Side-chain replacements in a nanobody directed at a DUF2480 family protein

The surface covered by the nanobody on its target, a DUF2480 family protein from Chlorobiales, consisted of a strand near the N terminus and the helices and loops beside it. No experiment was performed, and all structures and changes in binding were computed.

Target sequence: MDNKALMEFDIQDFLWNGILKESVFREKLEAHNWSQYDGRKVIVKGCGSTPIPTWAYMIVTGYLVQHADKVMYGEACAAVPIFRRAKDTIAADPAENTL

Starting nanobody: QVQLVESGGGLVQAGDSLRLSCAASGRISDLNAVAWFRQAPGKEREFVAAINLETNTKYYADSVRGRFTISKDNAKNTVNLRMNSLKSEDTAIYYCAATLKKGYRPPDEEENIDYWGQGTQVTVSS

Co-folded model of the target and the binder:
């Protein structure tokens, strides 16, 4: 089932000069290639020198759940599950893939 | 057009740490991602870790997550793999690999790799 690599999304990579500036953050998120997360497991990280507010995590999660199969919060060794896509999608069961 | 050269392999004890480096040269501005794969004796080559050079997005195989860390050093044009808590199961030839900017091509799939290094041996003894 999970033979694909785990991906990390680090909110600290989306700062402007070390500052979370909402307008710049939203622009960067809108330009981000979210389709790369299709069918992936993703850990959302934000721990770093700049405090990341809860709303930033919520926005990122909103984008990710449209694409990823699993979204988690934290570090790879201690991740907290947030979202898991049901396995019985179109390609999950050969008997169900009739189109 | 792009050359990838691995360094840092060697013989270590279980529980030790080791750092691999991949130096890229040539038309490196065309690269999308750099990845590490490994091949143990008698096994198929498998994905280890990757980093997207533009976005810093990182990828880890389940077998190494929490123990290995991939990073890039833009000043040296290198991608590094720090391997902590090494196990005998980590013994393999480690290959640096790279994908070109050609739309979205996940770097954890071997068929998407455009360039390969020569490989460096990592041996973990008990």
């Amino acid at each position: 089932m999970d033979n694909k690599a785990l991906m990390e999304f680090d909110i600290q990579d989306f700062l402007w000069n070390g500052i979370l500036k909402e307008s710049v953050f939203r622009e960067k998120l809108e330009a981000h290639n979210w389709s790369q997360y299709d069918g992936r497991k993703v850990i959302v990280k934000g721990c770093g020198s700049t405090p990341i507010p809860t709303w930033a995590y919520m926005i990122v999660t909103g984008y990710l759940v449209q694409h990823a199969d699993k979204v988690m919060y934290g570090e790879a060794c201690a991740a907290v599950p947030i979202f898991r896509r049901a396995k019985d999608t179109i390609a999950a069961d050969p008997a169900e893939n009739t189109l | 057009q792009v050359q990838l050269v691995e360094s840092g392999g060697g013989l270590v004890q279980a529980g030790d740490s080791l750092r691999l480096s991949c130096a890229a040269s040539g038309r490196i501005s065309d690269l999308n991602a750099v990845a590490w794969f490994r091949q143990a004796p008698g096994k198929e080559r498998e994905f280890v870790a990757a980093i997207n050079l533009e976005t810093n997005t990182k990828y880890y195989a389940d077998s190494v997550r929490g123990r290995f860390t991939i990073s890039k050093d833009n000043a040296k044009n290198t991608v590094n793999l720090r391997m902590n808590s090494l196990k005998s199961e980590d013994t393999a030839i480690y290959y640096c690999a790279a994908t070109l900017k050609k739309g979205y091509r996940p770097p954890d799939e071997e068929e998407n790799i455009d360039y390969w290094g020569q490989g460096t041996q990592v041996t973990v003894s008990s």

Residues were numbered sequentially along each chain, without an antibody numbering scheme. In the starting model, nanobody K58 and Y60 formed backbone hydrogen bonds with target E8 and L6. From the framework, F47 lay against target A5, D62 formed a salt bridge with target K41, and R65 contacted target L6 and A76. CDR2 and CDR3 supplied the other contacts. Every replacement below was made in the nanobody and compared with the best design so far, initially the starting sequence.

Trial 1 made D108->E in CDR3. The aspartate had rested against target A5, hydrogen-bonded to its backbone and formed a salt bridge with target R40. Predicted binding was much weaker, and the variant could not be placed reliably on the target. Glutamate keeps the charge but adds a methylene group, which may have been hard to accommodate in this version of the nanobody.

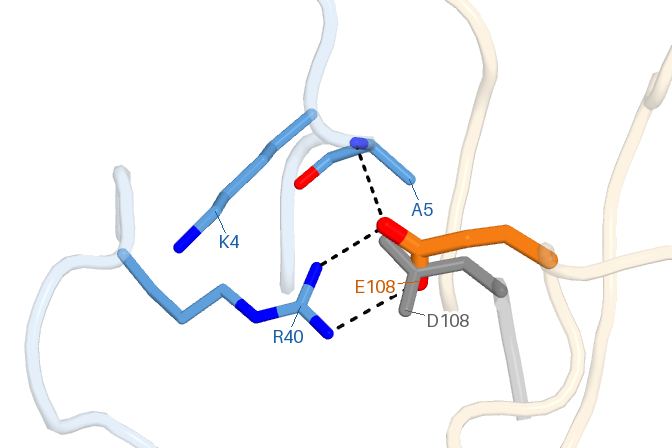
D108->E beside target K4, A5 and R40, with the old side chain gray, the new one orange and target residues blue. Each close-up shows one of several predicted models, with close polar atoms joined by dashes; the text counts only contacts that most of the models share.

Trial 2 combined T55->A and T57->I in CDR2 with D108->S. T55 had leaned on target H32, T57 had only grazed M7, E8, H32, Q36 and Y37, and D108 had engaged A5 and R40. Computed binding went down sharply, leaving no dependable model of the complex. Serine cannot form the salt bridge, but the loss could not be assigned to any one replacement.

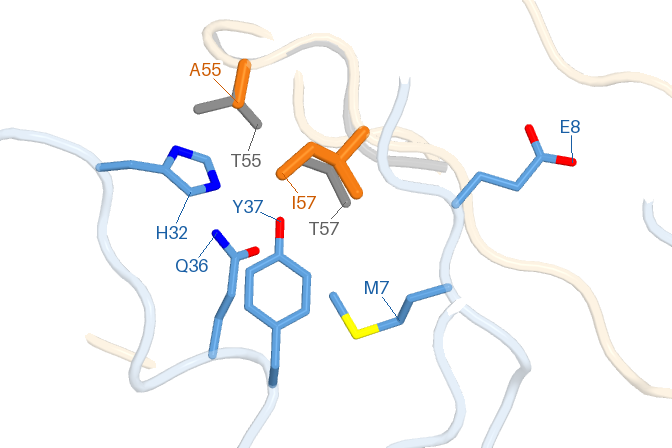
T57->I and T55->A, overlaid on the earlier pose, near target M7, E8, H32, Q36 and Y37.

In trial 3, Y59->L replaced a CDR2 tyrosine that lay against target A5 and M7. Predicted binding was greatly reduced, and the binding position became uncertain. Leucine is also hydrophobic, so the flat face of the ring may have mattered more than nonpolar character alone.

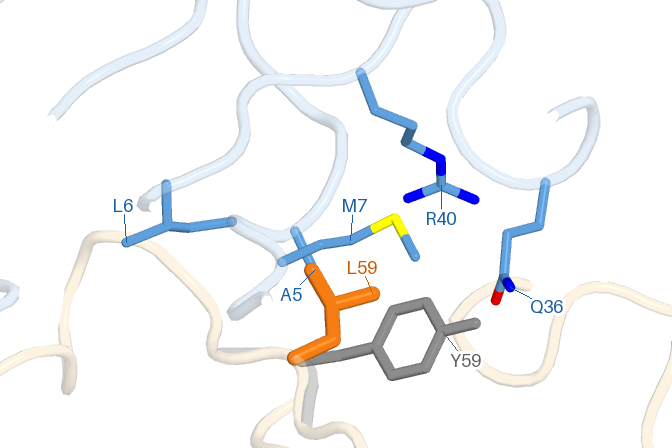
Y59->L, overlaid on the earlier pose, with target A5, L6, M7, Q36 and R40.

Trial 4 tested K58->I, at a CDR2 residue whose backbone paired with that of target E8. Computed binding went down, and no reliable arrangement emerged. Isoleucine can make the same backbone bond, so the contacts did not explain this result, although losing a positive charge near the acidic E8 may have contributed.

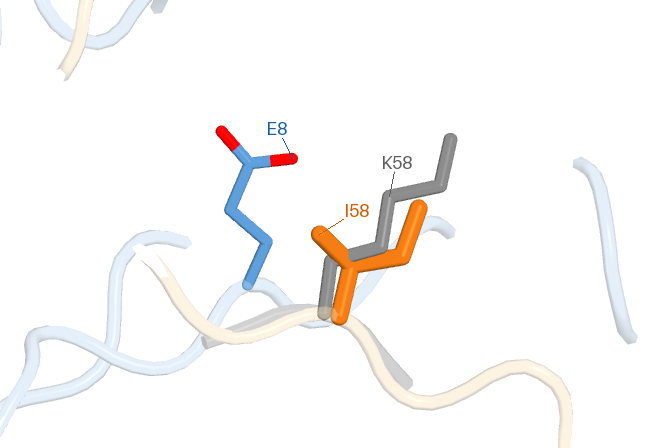
K58->I next to target E8.

Trial 5 introduced N56->I, Y59->I and Y104->R. N56 in CDR2 had hydrogen-bonded to target D13, Y59 had covered A5 and M7, and Y104 in CDR3 had touched Q36 and hydrogen-bonded to its backbone. The variant had far weaker predicted binding and no trustworthy placement. Two aromatic rings and a hydrogen-bonding amide were removed at once, and their separate costs were unresolved.

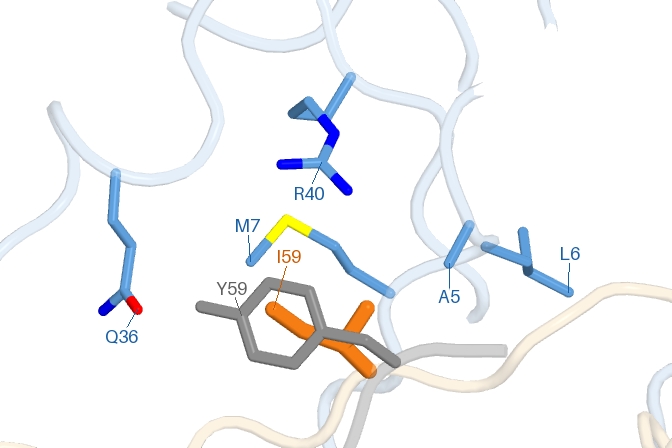
Y59->I among target A5, L6, M7, Q36 and R40.

Trial 6 made P106->Q in CDR3, where proline only brushed target R40. Predicted binding was essentially unchanged, and proline was retained. The glutamine lay against R40 and hydrogen-bonded to the backbone of target Q36, while nanobody T57 drew closer to Q36 and Y37. However, Y104 lost its own contacts with Q36, so gains and losses probably cancelled.

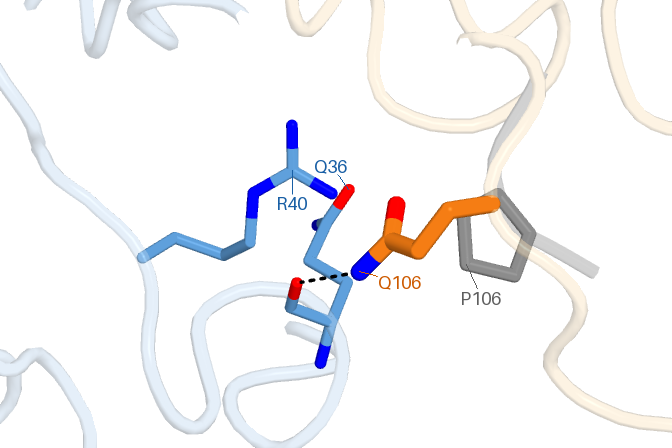
P106->Q with target Q36 and R40.

In trial 7, D108->Y exchanged the partner of target A5 and R40 for an aromatic residue. A large drop in computed binding followed, with the complex poorly defined. Tyrosine is uncharged and much bulkier, and probably could neither pair with R40 as the acid had nor fit beside A5.

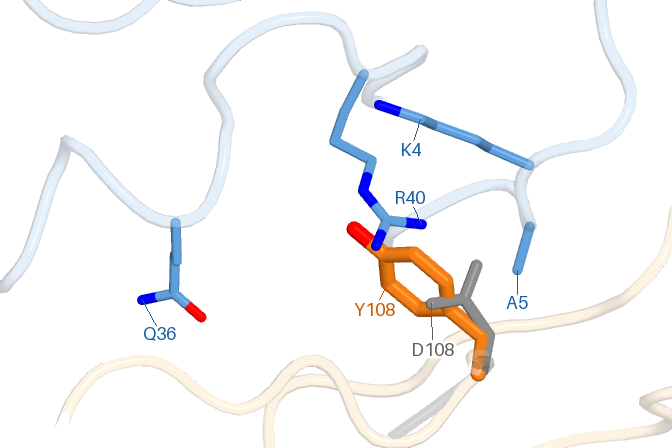
D108->Y, overlaid on the earlier pose, near target K4, A5, Q36 and R40.

Trial 8 applied Y59->I alone, at the contact with target A5 and M7. Predicted binding was reduced, and the nanobody's position was again unresolved. Like leucine, isoleucine presumably made a poor substitute for a broad ring.

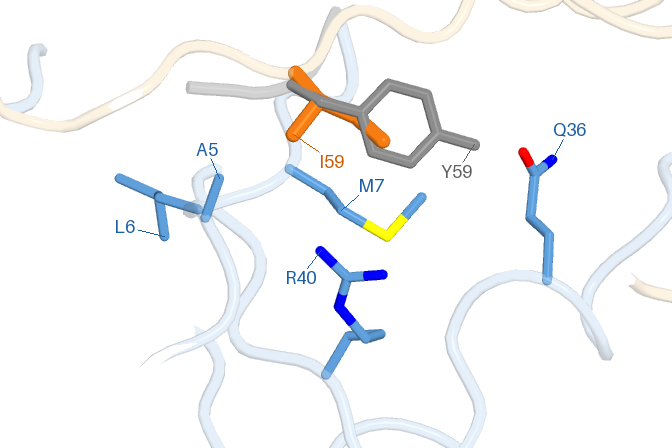
Y59->I on its own, with target A5, L6, M7, Q36 and R40.

Trial 9 examined P106->M, at the proline lightly touching target R40. Computed binding went down steeply, and no credible complex was obtained. That faint contact did not account for so large a loss. Methionine may have given up proline's restraint on the loop without offering the compensating hydrogen bond of glutamine.

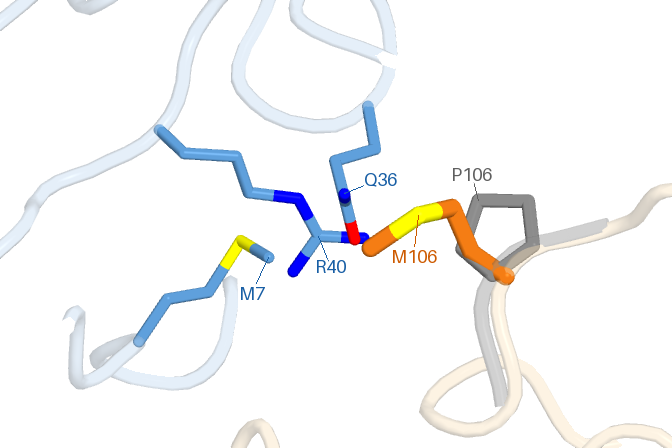
P106->M, overlaid on the earlier pose, beside target M7, Q36 and R40.

Trial 10 brought together Y104->S, P106->V and D108->Y in CDR3. The original residues had met target Q36, grazed R40, and engaged A5 and R40, respectively. Predicted binding was far weaker, with no settled orientation. D108->Y alone had caused a large loss, so little could be learned about the other replacements.

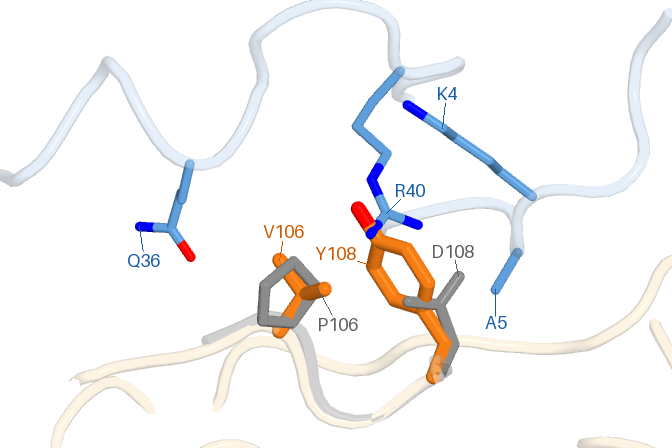
D108->Y and P106->V, overlaid on the earlier pose, with target K4, A5, Q36 and R40.

Trial 11 made Y59->V, at the tyrosine covering target A5 and M7. Predicted binding was sharply reduced, and the interface could not be modelled reliably. Valine, smaller still than leucine or isoleucine, probably left much of that surface uncovered.

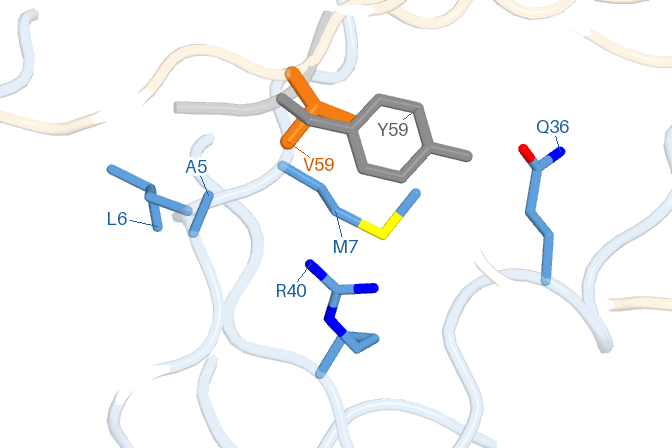
Y59->V near target A5, L6, M7, Q36 and R40.

In trial 12, Y104->W replaced the tyrosine that touched target Q36 and hydrogen-bonded to its backbone. Computed binding went up, and the variant became the best design so far. Tryptophan stayed against Q36 without the hydrogen bond, suggesting that a wider aromatic surface was worth more here than the hydroxyl group.

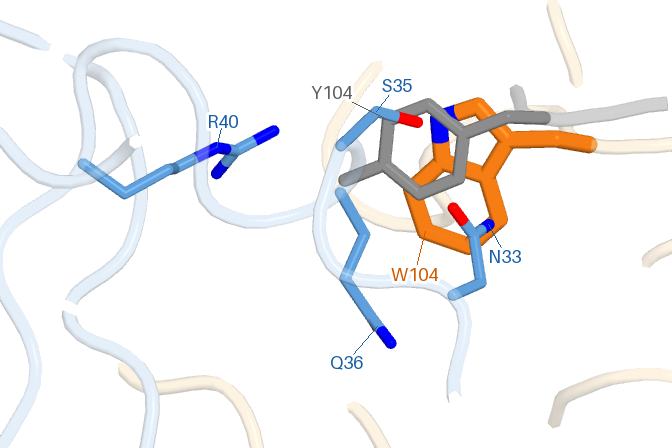
Y104->W with target N33, S35, Q36 and R40.

Trial 13 added D108->N to the design carrying W104. The aspartate had still bonded to the backbone of target A5 and paired with R40. Predicted binding was much weaker, and the mode of binding was left in doubt. Because asparagine is nearly the same size and can still form hydrogen bonds, the missing negative charge was the likeliest cause.

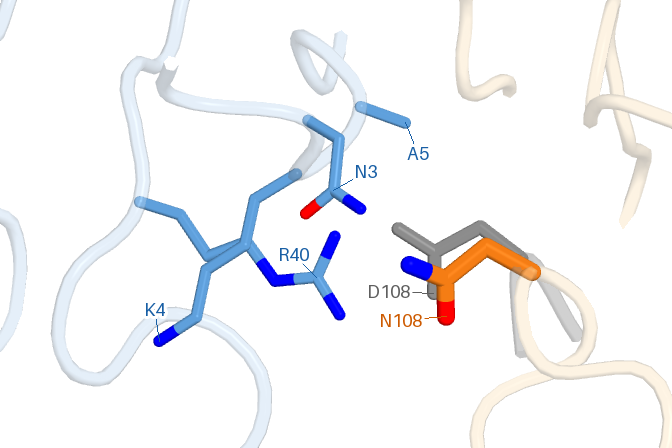
D108->N, overlaid on the earlier pose, near target N3, K4, A5 and R40.

Trial 14 made T57->I by itself, where threonine had only skimmed target M7, E8, H32, Q36 and Y37. Predicted binding was greatly improved, and I57 was carried forward with W104. The isoleucine nestled against target F9, F14 and H32. It keeps threonine's branched shape but is larger and nonpolar, and probably filled an aromatic recess that threonine had left partly empty. The same replacement had been part of trial 2, where its companions, or the absence of W104, may have hidden its benefit.

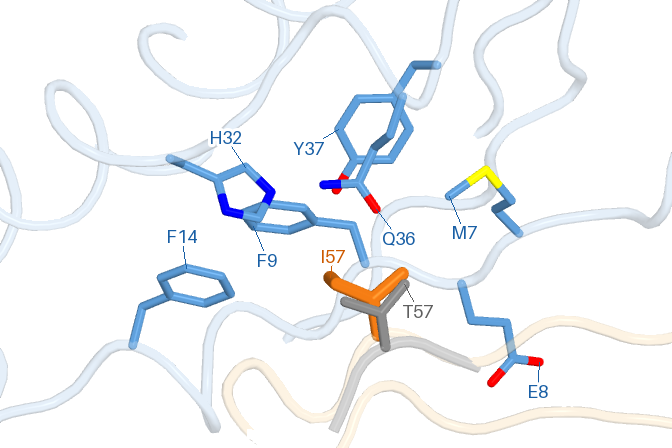
T57->I among target M7, E8, F9, F14, H32, Q36 and Y37.

Trial 15 combined N32->D in CDR1 with Y59->F and D108->E. N32 had no persistent target contact, Y59 lay against target A5 and M7 and by now also hydrogen-bonded to Q36, and D108 engaged A5 and R40. Predicted binding was stronger, and all three replacements were kept. D32 likewise made no lasting contact, F59 preserved the ring contacts without the hydrogen bond, and E108 reproduced the interactions of aspartate. The contacts did not explain the gain, and no single replacement could be credited. Given trial 1, tolerance of glutamate apparently depended on the rest of the sequence, perhaps on the firmer support from I57 and W104.

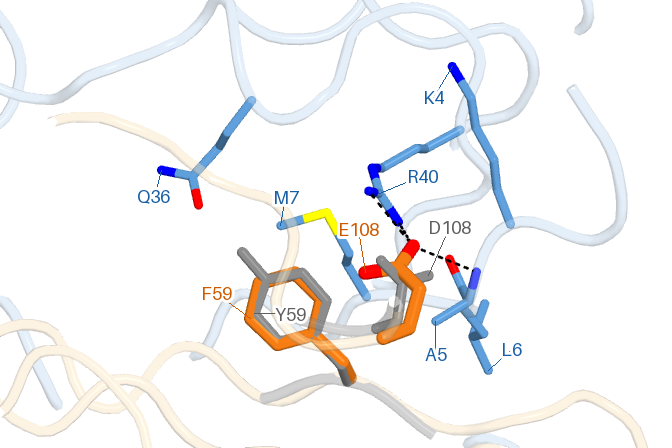
Y59->F and D108->E with target K4, A5, L6, M7, Q36 and R40.

Trial 16 made F59->W, P106->V and E108->L. F59 had covered target A5 and M7, P106 had brushed R40, and E108 had engaged both A5 and R40. Computed binding went down heavily, and no convincing placement remained. Removal of the acid was a plausible cause, although the larger ring or the loss of proline could also have contributed.

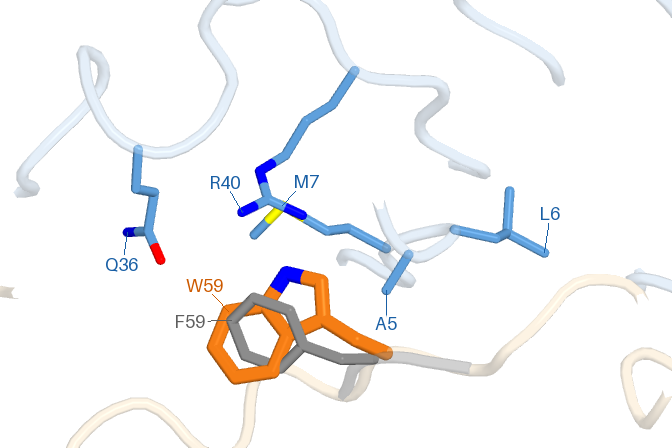
F59->W, overlaid on the earlier pose, beside target A5, L6, M7, Q36 and R40.

The best design overall came from trial 15 and carried N32->D, T57->I, Y59->F, Y104->W and D108->E. Its predicted binding was far stronger than that of the starting nanobody, and its interface was modelled with confidence.

Final nanobody: QVQLVESGGGLVQAGDSLRLSCAASGRISDLDAVAWFRQAPGKEREFVAAINLETNIKFYADSVRGRFTISKDNAKNTVNLRMNSLKSEDTAIYYCAATLKKGWRPPEEEENIDYWGQGTQVTVSS

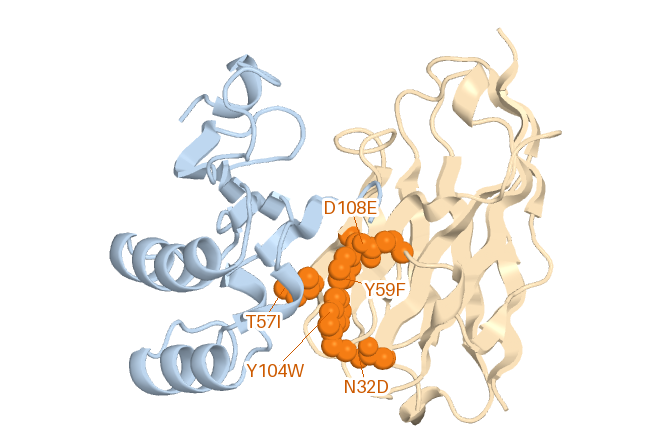
The whole final complex, with the target pale blue, the nanobody pale orange and side chains that differ from the start as orange spheres.

Taken together, the predictions favored a nanobody that paired with the target strand through the backbones of K58 and Y60 and placed suitable side chains around it. Position 57 preferred nonpolar isoleucine against target F9, F14 and H32, position 59 a tyrosine or phenylalanine ring over target A5 and M7, and position 104 tryptophan against target Q36. Position 108 called for an acid facing target R40, with glutamate accepted only alongside other replacements. The contacts of nanobody T55 with target H32, N56 with D13, and D62 with K41 persisted, but were never tested individually. The predictions argued against aliphatic residues at 59, uncharged residues at 108, isoleucine at 58 and methionine at 106, where proline or glutamine served about equally well.